User: The target is the uncharacterized monothiol glutaredoxin F10D7.3 from Caenorhabditis elegans.

Target: MLRILTVVLALVTIATVHAELSKKKEDKTLKDLEDKIVNDVMTHKVMVYSKTYCPWSKRLKAILANYEIDDMKIVELDRSNQTEEMQEILKKYSGRTTVPQLFISGKFVGGHDETKAIEEKGELRPLLEKAHALFTNRVPVPDNGA

Starting minibinder: SEEEKKALIEEFKKEYNEAMALVALFPKNKNVKALKRHFERARATMDSSNIRQLRMNIKFLKLSKQALRDQRDGKGSVGDFFGPSDDD

Here is the predicted structure of the unmutated complex.
């Protein structure tokens, strides 16, 4: 009876420690993933979160392709084995889980609809210029009004 | 909320001050100068930033503090922290 109780207590202790170690590993993995996302958003001038066959993601990329962007990183969430975890982390910083998501100089700009609206207002180029995200070594073209 | 934003602003100020103290250890390092510019821009827009932007800025300050401490201790470089895509 006492030996059986001792073995049962030892097994419960082992199971408790194993569950705590598994949770610590999961927490570290999620922390590393969040650190990577924050680092990417803050250290790249233009950051895009996308899915490869999302029509709105493709349209956002087409808008951006009209510019000669110096530093753009695109992450295809559907190519990751951590897609859902990444979307939940992005929600913390953008307020949404959907793609596409555009960040410029560490600031969330929006998805496709917001980016298109900014482009139609002529405001996307100034945002990219303020971020120093466009190639600057081009020879200036003279004003056509001259 | 206003109370949550107030708390985040105070946390930002604390993290900013600690990060800038570490930045001062590397006055001529190119990557540390780039971090300093990010921190100063975040400080200048602190009051106009929404809660999500404040959380992003605070998280980046904390990550940057750890990268700067690792560089001080010879365990890494701030350049490694930014990753190879900055060099492409």
């Amino acid at each position: 009876m006492l030996r059986i109780l001792t073995v049962v207590l030892a097994l419960v202790t082992i199971a408790t420690v194993h569950a705590e170690l598994s949770k610590k590993k999961e927490d570290k993995t999620l922390k590393d993933l969040e650190d990577k996302i924050v680092n990417d958003v803050m250290t790249h001038k233009v950051m895009v979160y996308s899915k490869t066959y999302c029509p709105w993601s493709k349209r956002l990329k087409a808008i951006l392709a009209n510019y000669e962007i110096d530093d753009m990183k695109i992450v295809e969430l559907d190519r990751s084995n951590q897609t859902e975890e990444m979307q939940e982390i992005l929600k913390k910083y953008s307020g949404r889980t959907t793609v596409p998501q555009l960040f410029i100089s560490g600031k969330f700009v929006g998805g496709h609809d917001e980016t298109k609206a900014i482009e139609e207002k002529g405001e996307l180029r100034p945002l990219l210029e303020k971020a120093h995200a466009l190639f600057t070594n081009r020879v200036p073209v003279p004003d056509n009004g001259a | 909320s206003e109370e949550e934003k107030k708390a985040l602003i105070e946390e930002f100020k604390k993290e900013y001050n600690e990060a800038m103290a570490l930045v001062a250890l590397f006055p001529k390092n190119k990557n540390v100068k780039a971090l300093k510019r990010h921190f100063e821009r975040a400080r200048a827009t602190m009051d106009s930033s929404n809660i999500r932007q404040l959380r992003m800025n605070i998280k980046f300050l904390k990550l940057s503090k750890q990268a700067l401490r690792d560089q001080r201790d010879g365990k890494g470089s701030v350049g490694d922290f930014f990753g190879p895509s900055d060099d492409d």

Reply: All structures and effects on binding here are computed predictions, not measurements.

User: Binder M56 sits against target V38, V41, M42 and Y93, while loop residue D86 has no steady partner. Quick sanity check on M56L/D86S: gain, loss, or wash?

Reply: A predicted gain, so this variant becomes the baseline. L56 keeps target V38, M42 and Y93, and binder H38 gains a hydrogen bond to the target's M42 backbone. Leucine may fit this hydrophobic patch better, though D86S could contribute.

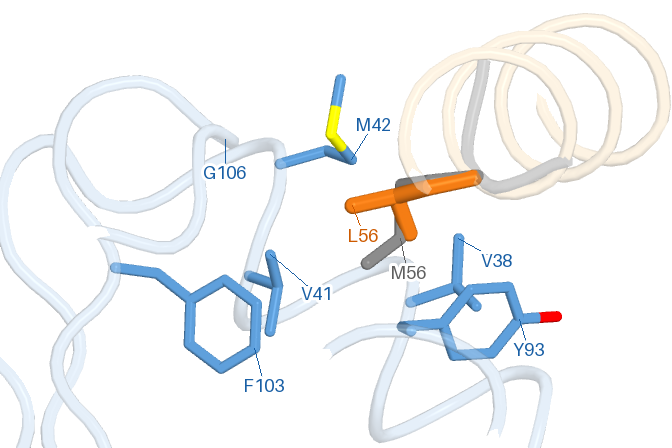
M56L beside target V38, V41, M42 and Y93, with the old side chain gray, the new one orange and target residues blue. Only one of the repeated predictions is pictured each time, with dashes for its possible hydrogen bonds; the description keeps to bonds found in a majority of the models.

User: On binder helix 3, R52 lies along target K92 to G95, L56 covers that patch, and K59 touches target E34 and V38 and pairs with D35, close to K31. Does R52N/L56M/K59F hurt binding?

Reply: Yes, predicted binding falls sharply. N52 keeps only target Y93, M56 trades target M42 for V41 and F103, and F59 rests on target K31, E34, D35 and V38. Losing the salt bridge may matter, but its effect is not isolated.

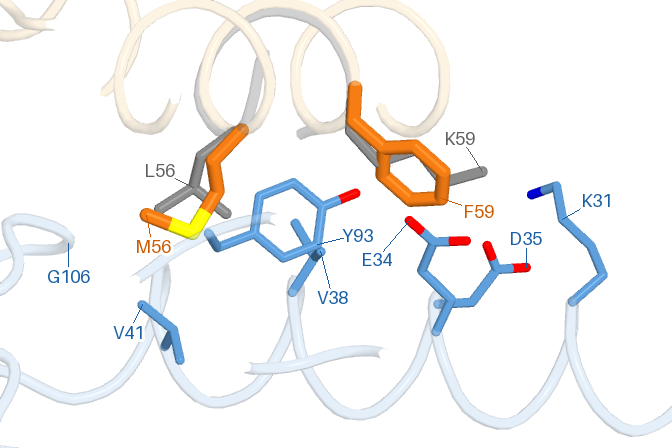
L56M/K59F near target K31, E34, D35, V38 and Y93.

User: Beside L56 on the patch, binder N57 grazes target M42. Would binding be better or worse after L56V/N57A?

Reply: Neither, it is predicted to be similar, so the baseline stays. V56 still reaches target V38, M42 and Y93, and A57 still grazes M42, which may explain why smaller side chains are tolerated.

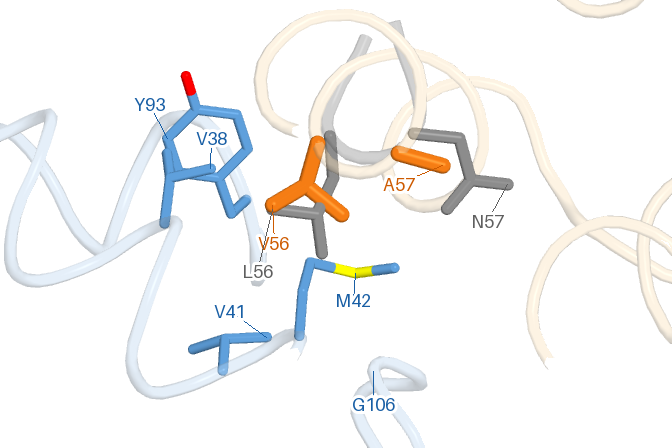
L56V/N57A with target V38, M42 and Y93.

User: Binder K14 and R41 have no lasting target contacts, while R52 spans target K92 to G95. K14R/R41K/R52N: gain, loss, or wash?

Reply: A computed gain, and all three carry forward. N52 touches target Y93 and S94, and binder R55 and K59 now also meet Y93. A shorter residue at 52 may let the helix settle against that ring, though the credit belongs to the set.

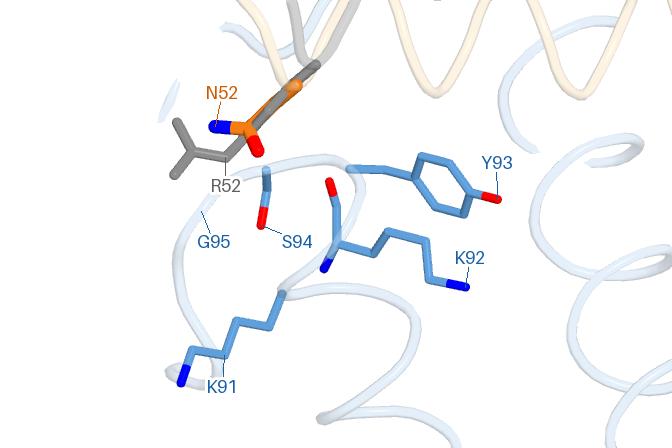
R52N beside target K92, Y93, S94 and G95.

User: Binder H38 now only brushes target M42, and F60 rests on target V38, M42 and T43. Does H38W/F60T hurt?

Reply: Yes, the predicted loss is large. The binder has no reliable placement, so new contacts cannot be read. Threonine probably covers too little hydrophobic surface, and tryptophan may add crowding.

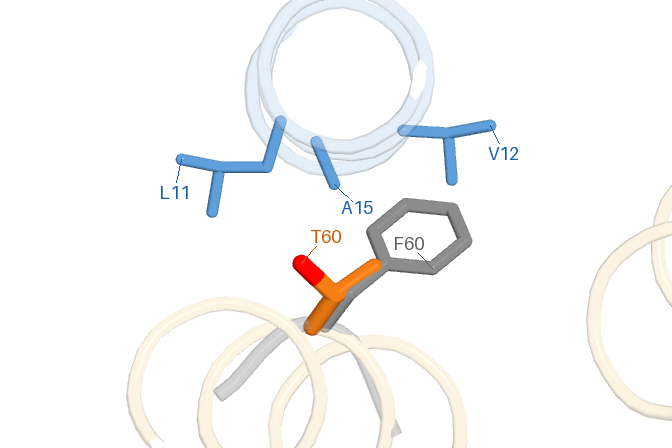
F60T with target L11, V12 and A15, the old binder overlaid on the new pose.

User: Binder Q53 hydrogen-bonds to the target's G106 backbone and touches K107, while F81 skims target N39 and T43. Better or worse after Q53T/F81S?

Reply: Worse, by prediction. T53 only grazes target K107, and S81 grazes target N39. Threonine is probably too short for glutamine's backbone bond, though binder F82 also loses target T43.

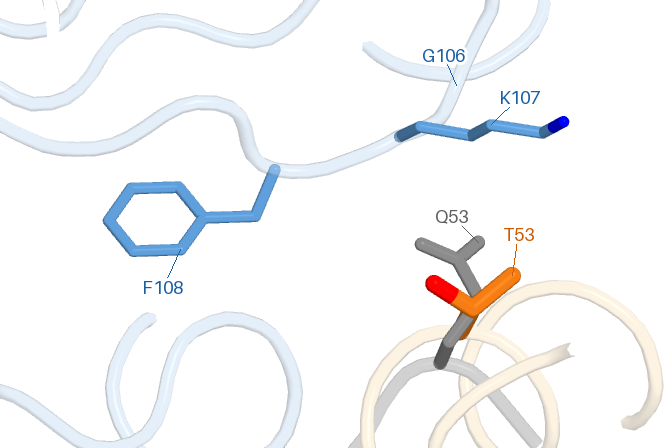
Q53T near target G106, K107 and F108.

User: Take Q53 and F81 again, plus binder N57 at the edge of target M42. Q53L/N57Y/F81T: gain, loss, or wash?

Reply: A large predicted loss. L53 touches target K107, Y57 leans on target M42, and T81 has no steady partner. Leucine's side chain cannot hydrogen-bond, and tyrosine may shift the helix, since binder R55 and K59 both leave target Y93.

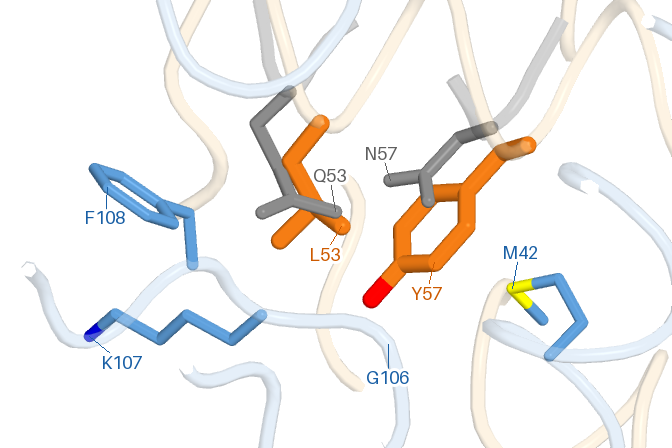
Q53L/N57Y with target M42, G106 and K107.

User: Binder K59 forms a salt bridge with target D35 and lies against E34, V38 and Y93. F81 skims target N39 and T43. Does K59I/F81K hurt?

Reply: Yes, modelled binding is far worse. I59 keeps target V38 and Y93 but loses both acidic residues, while K81 makes a backbone hydrogen bond to target N39. A short, branched hydrocarbon probably suits the acidic rim poorly.

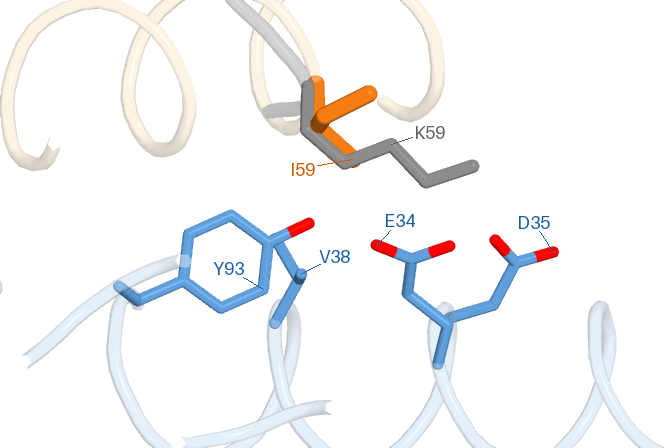
K59I beside target E34, D35, V38 and Y93.

User: Binder T45 grazes target K107, N52 touches target Y93 and S94, and L56 nestles among target V38, V41, M42 and Y93. Better or worse after T45Q/N52L/L56Y?

Reply: Much worse in the prediction, with no trustworthy binding arrangement. Tyrosine may be too bulky at 56, though there are no dependable contacts to confirm that.

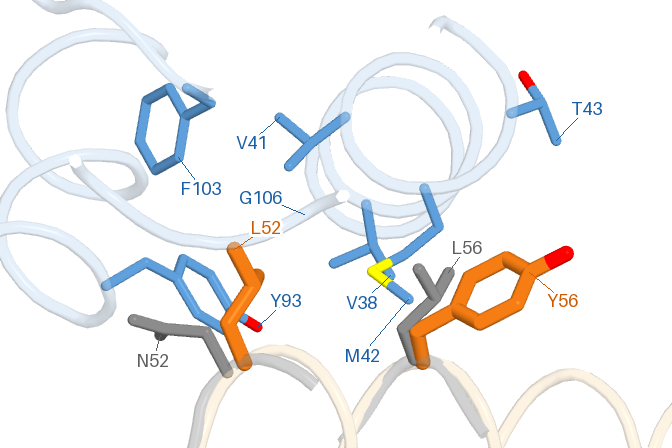
N52L/L56Y with target V38, M42 and Y93, the old binder overlaid on the new pose.

User: Binder K30 and S86 lack steady partners, and F81 lightly touches target N39 and T43. Quick check on K30E/F81Y/S86D: gain, loss, or wash?

Reply: A predicted loss. Y81 makes a backbone hydrogen bond to target N39, while binder F60 loses target T43. These small shifts do not clearly explain the result.

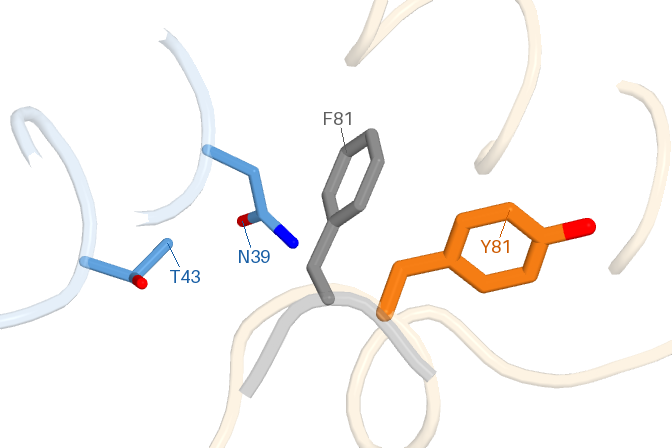
F81Y near target N39 and T43.

User: Binder H38 brushes target M42, and N52 meets target Y93 and S94. Does H38M/N52V hurt?

Reply: Yes, binding is expected to weaken. M38 settles on target M42 and binder D88 pairs with target K45, but V52 keeps only target Y93. Both substitutions remove hydrogen-bonding groups, which may be useful beside exposed target backbone.

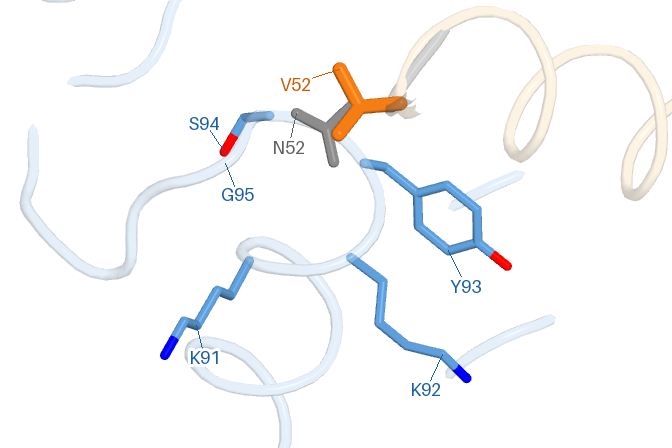
N52V beside target K92, Y93 and S94.

User: Binder K59 pairs with target D35, while K62 has no regular contact. Better or worse after K59Y/K62R?

Reply: Neither, predicted binding is similar, and the baseline stays. Y59 lies against target E34, D35 and V38 and hydrogen-bonds to D35, while R62 remains free. That bond may stand in for the salt bridge, something phenylalanine and isoleucine cannot offer.

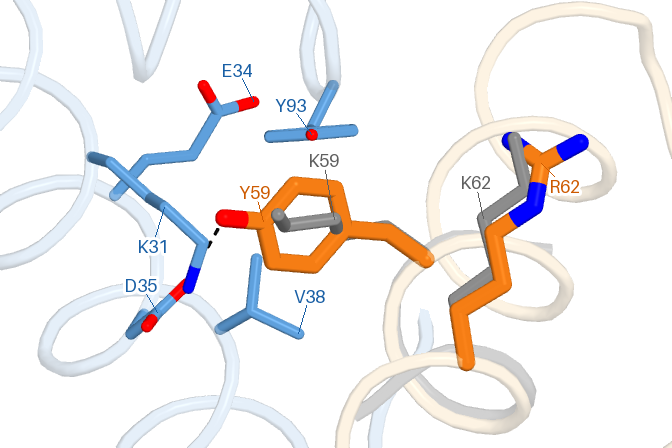
K59Y/K62R with target E34, D35 and V38.

User: Binder L56 and F60 both cover target V38 and M42. L56F/F60R: gain, loss, or wash?

Reply: A large computed loss, and the binder's position becomes uncertain. Phenylalanine may overfill the space at 56, while arginine would bring a charge onto hydrophobic surface.

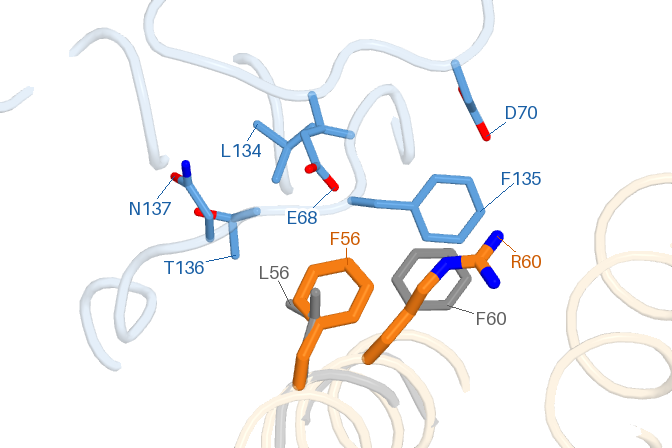
L56F/F60R with target E68, D70, L134 and F135, the old binder overlaid on the new pose.

User: Binder N57 grazes target M42, and F60 covers target V38, M42 and T43. Does N57L/F60D hurt?

Reply: Yes, severely in the prediction, again without a dependable placement. Burying aspartate against nonpolar residues is costly, and every variant replacing F60 has fared this way, suggesting that the ring matters.

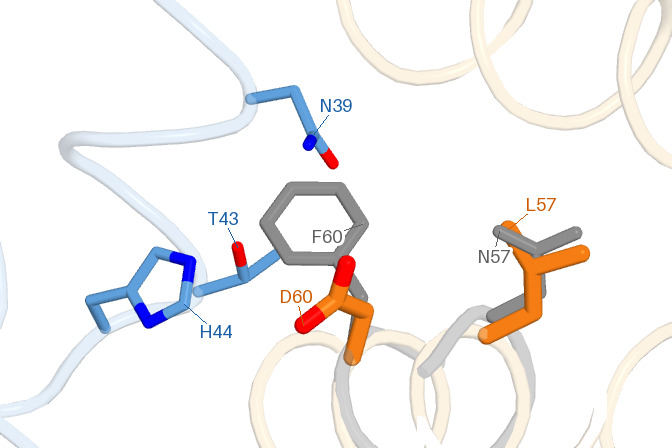
N57L/F60D with target N39, T43 and H44, the old binder overlaid on the new pose.

User: Binder R55 leans on target Y93, and L56 contacts target V38, V41, M42 and Y93. Better or worse after R55Q/L56I?

Reply: Worse, as modelled. Q55 and I56 keep the same partners, though binder N52 loses target S94. The contacts leave the drop largely unexplained, and branching near the backbone is a doubtful cause, since the V56 variant is tolerated.

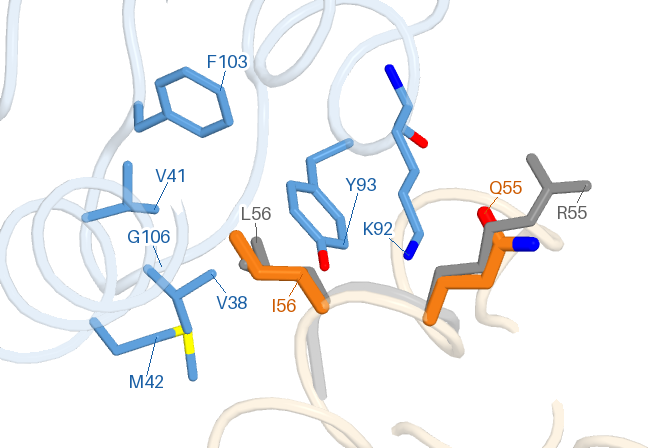
R55Q/L56I near target V38, V41, M42 and Y93.

User: Binder T45 brushes target K107, and K59 spans target E34, D35, V38 and Y93. T45Q/K59I: gain, loss, or wash?

Reply: A large predicted loss. Q45 has no steady contact, and I59 retains only target V38. Both K59I variants lose the link to target D35 and fare badly, which points toward position 59 without isolating it.

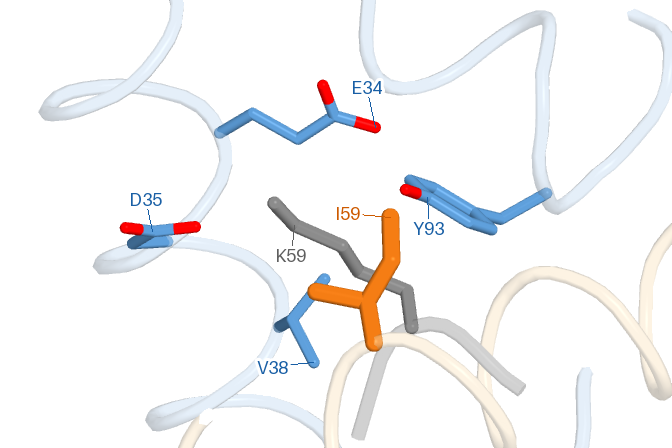
K59I with target E34, D35, V38 and Y93.

User: H38 on binder helix 2 grazes target M42, and F82 on helix 4 rests on target T43. Does H38K/F82L hurt?

Reply: No, it is predicted to help, and it becomes the baseline. K38 hydrogen-bonds to the target's M42 backbone, L82 only skims target T43, and binder S85 gains a hydrogen bond to target D71. Lysine's reach and a repositioned tail may both contribute.

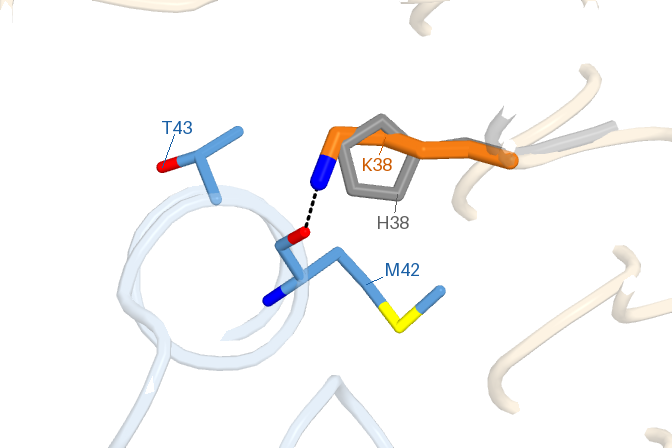
H38K beside target M42 and T43.

User: Binder K41 has no steady partner, and S86 brushes target T43. Better or worse after K41R/S86D?

Reply: Neither, computed binding is similar, so neither substitution is kept. R41 grazes target K130, and D86 forms a salt bridge with target K45. Repulsion from target D70 and the loss of binder S85's bond to target D71 may offset that bridge.

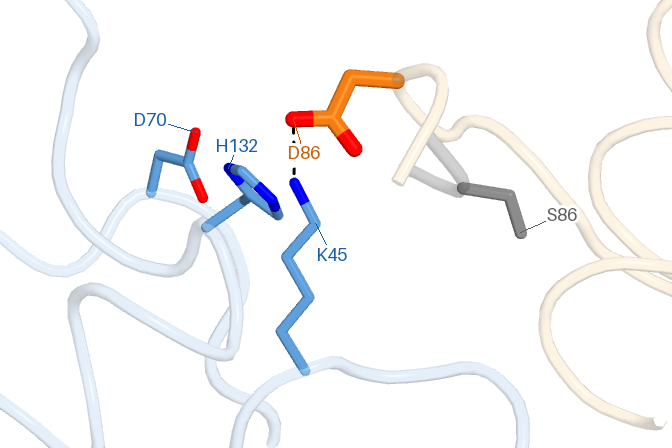
S86D with target K45, D70 and H132, the old binder overlaid on the new pose.

User: Which variant ranks best overall?

Reply: The one carrying K14R/H38K/R41K/R52N/M56L/F82L/D86S. Its interface is confidently modelled, and its predicted binding is far better than the start's.

Its sequence: SEEEKKALIEEFKREYNEAMALVALFPKNKNVKALKRKFEKARATMDSSNINQLRLNIKFLKLSKQALRDQRDGKGSVGDFLGPSSDD

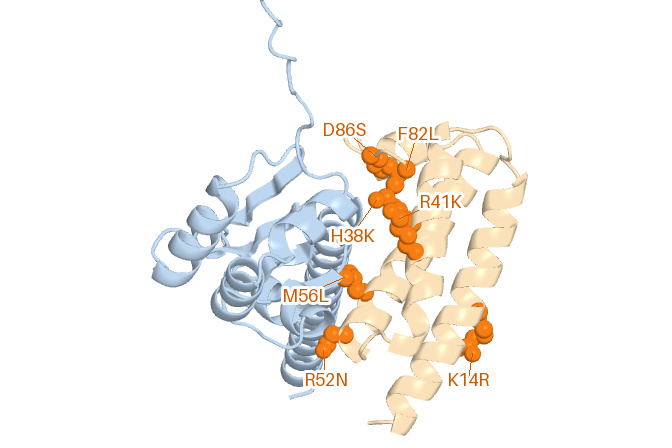
The final complex, with the target pale blue, the binder pale orange and side chains that differ from the start as orange spheres.

User: What does this target want from a binder?

Reply: The predictions favor a helix covering target V38, V41, M42 and Y93, with a medium aliphatic residue at binder position 56, preferably leucine, and phenylalanine at 60. Binder L63 extends this surface, and R55 leans on target Y93. At 59, they favor a long side chain that can bond to target D35, such as lysine or tyrosine.

Around that core, they favor polar binder residues that reach the target's backbone: K38 to M42, N52 to K92, and Q53 to G106 and F108.

They disfavor aromatics at 56, small polar or charged residues at 60, and purely hydrophobic side chains at 52, 53 and 59. Every variant combines substitutions, so each of these preferences remains an inference.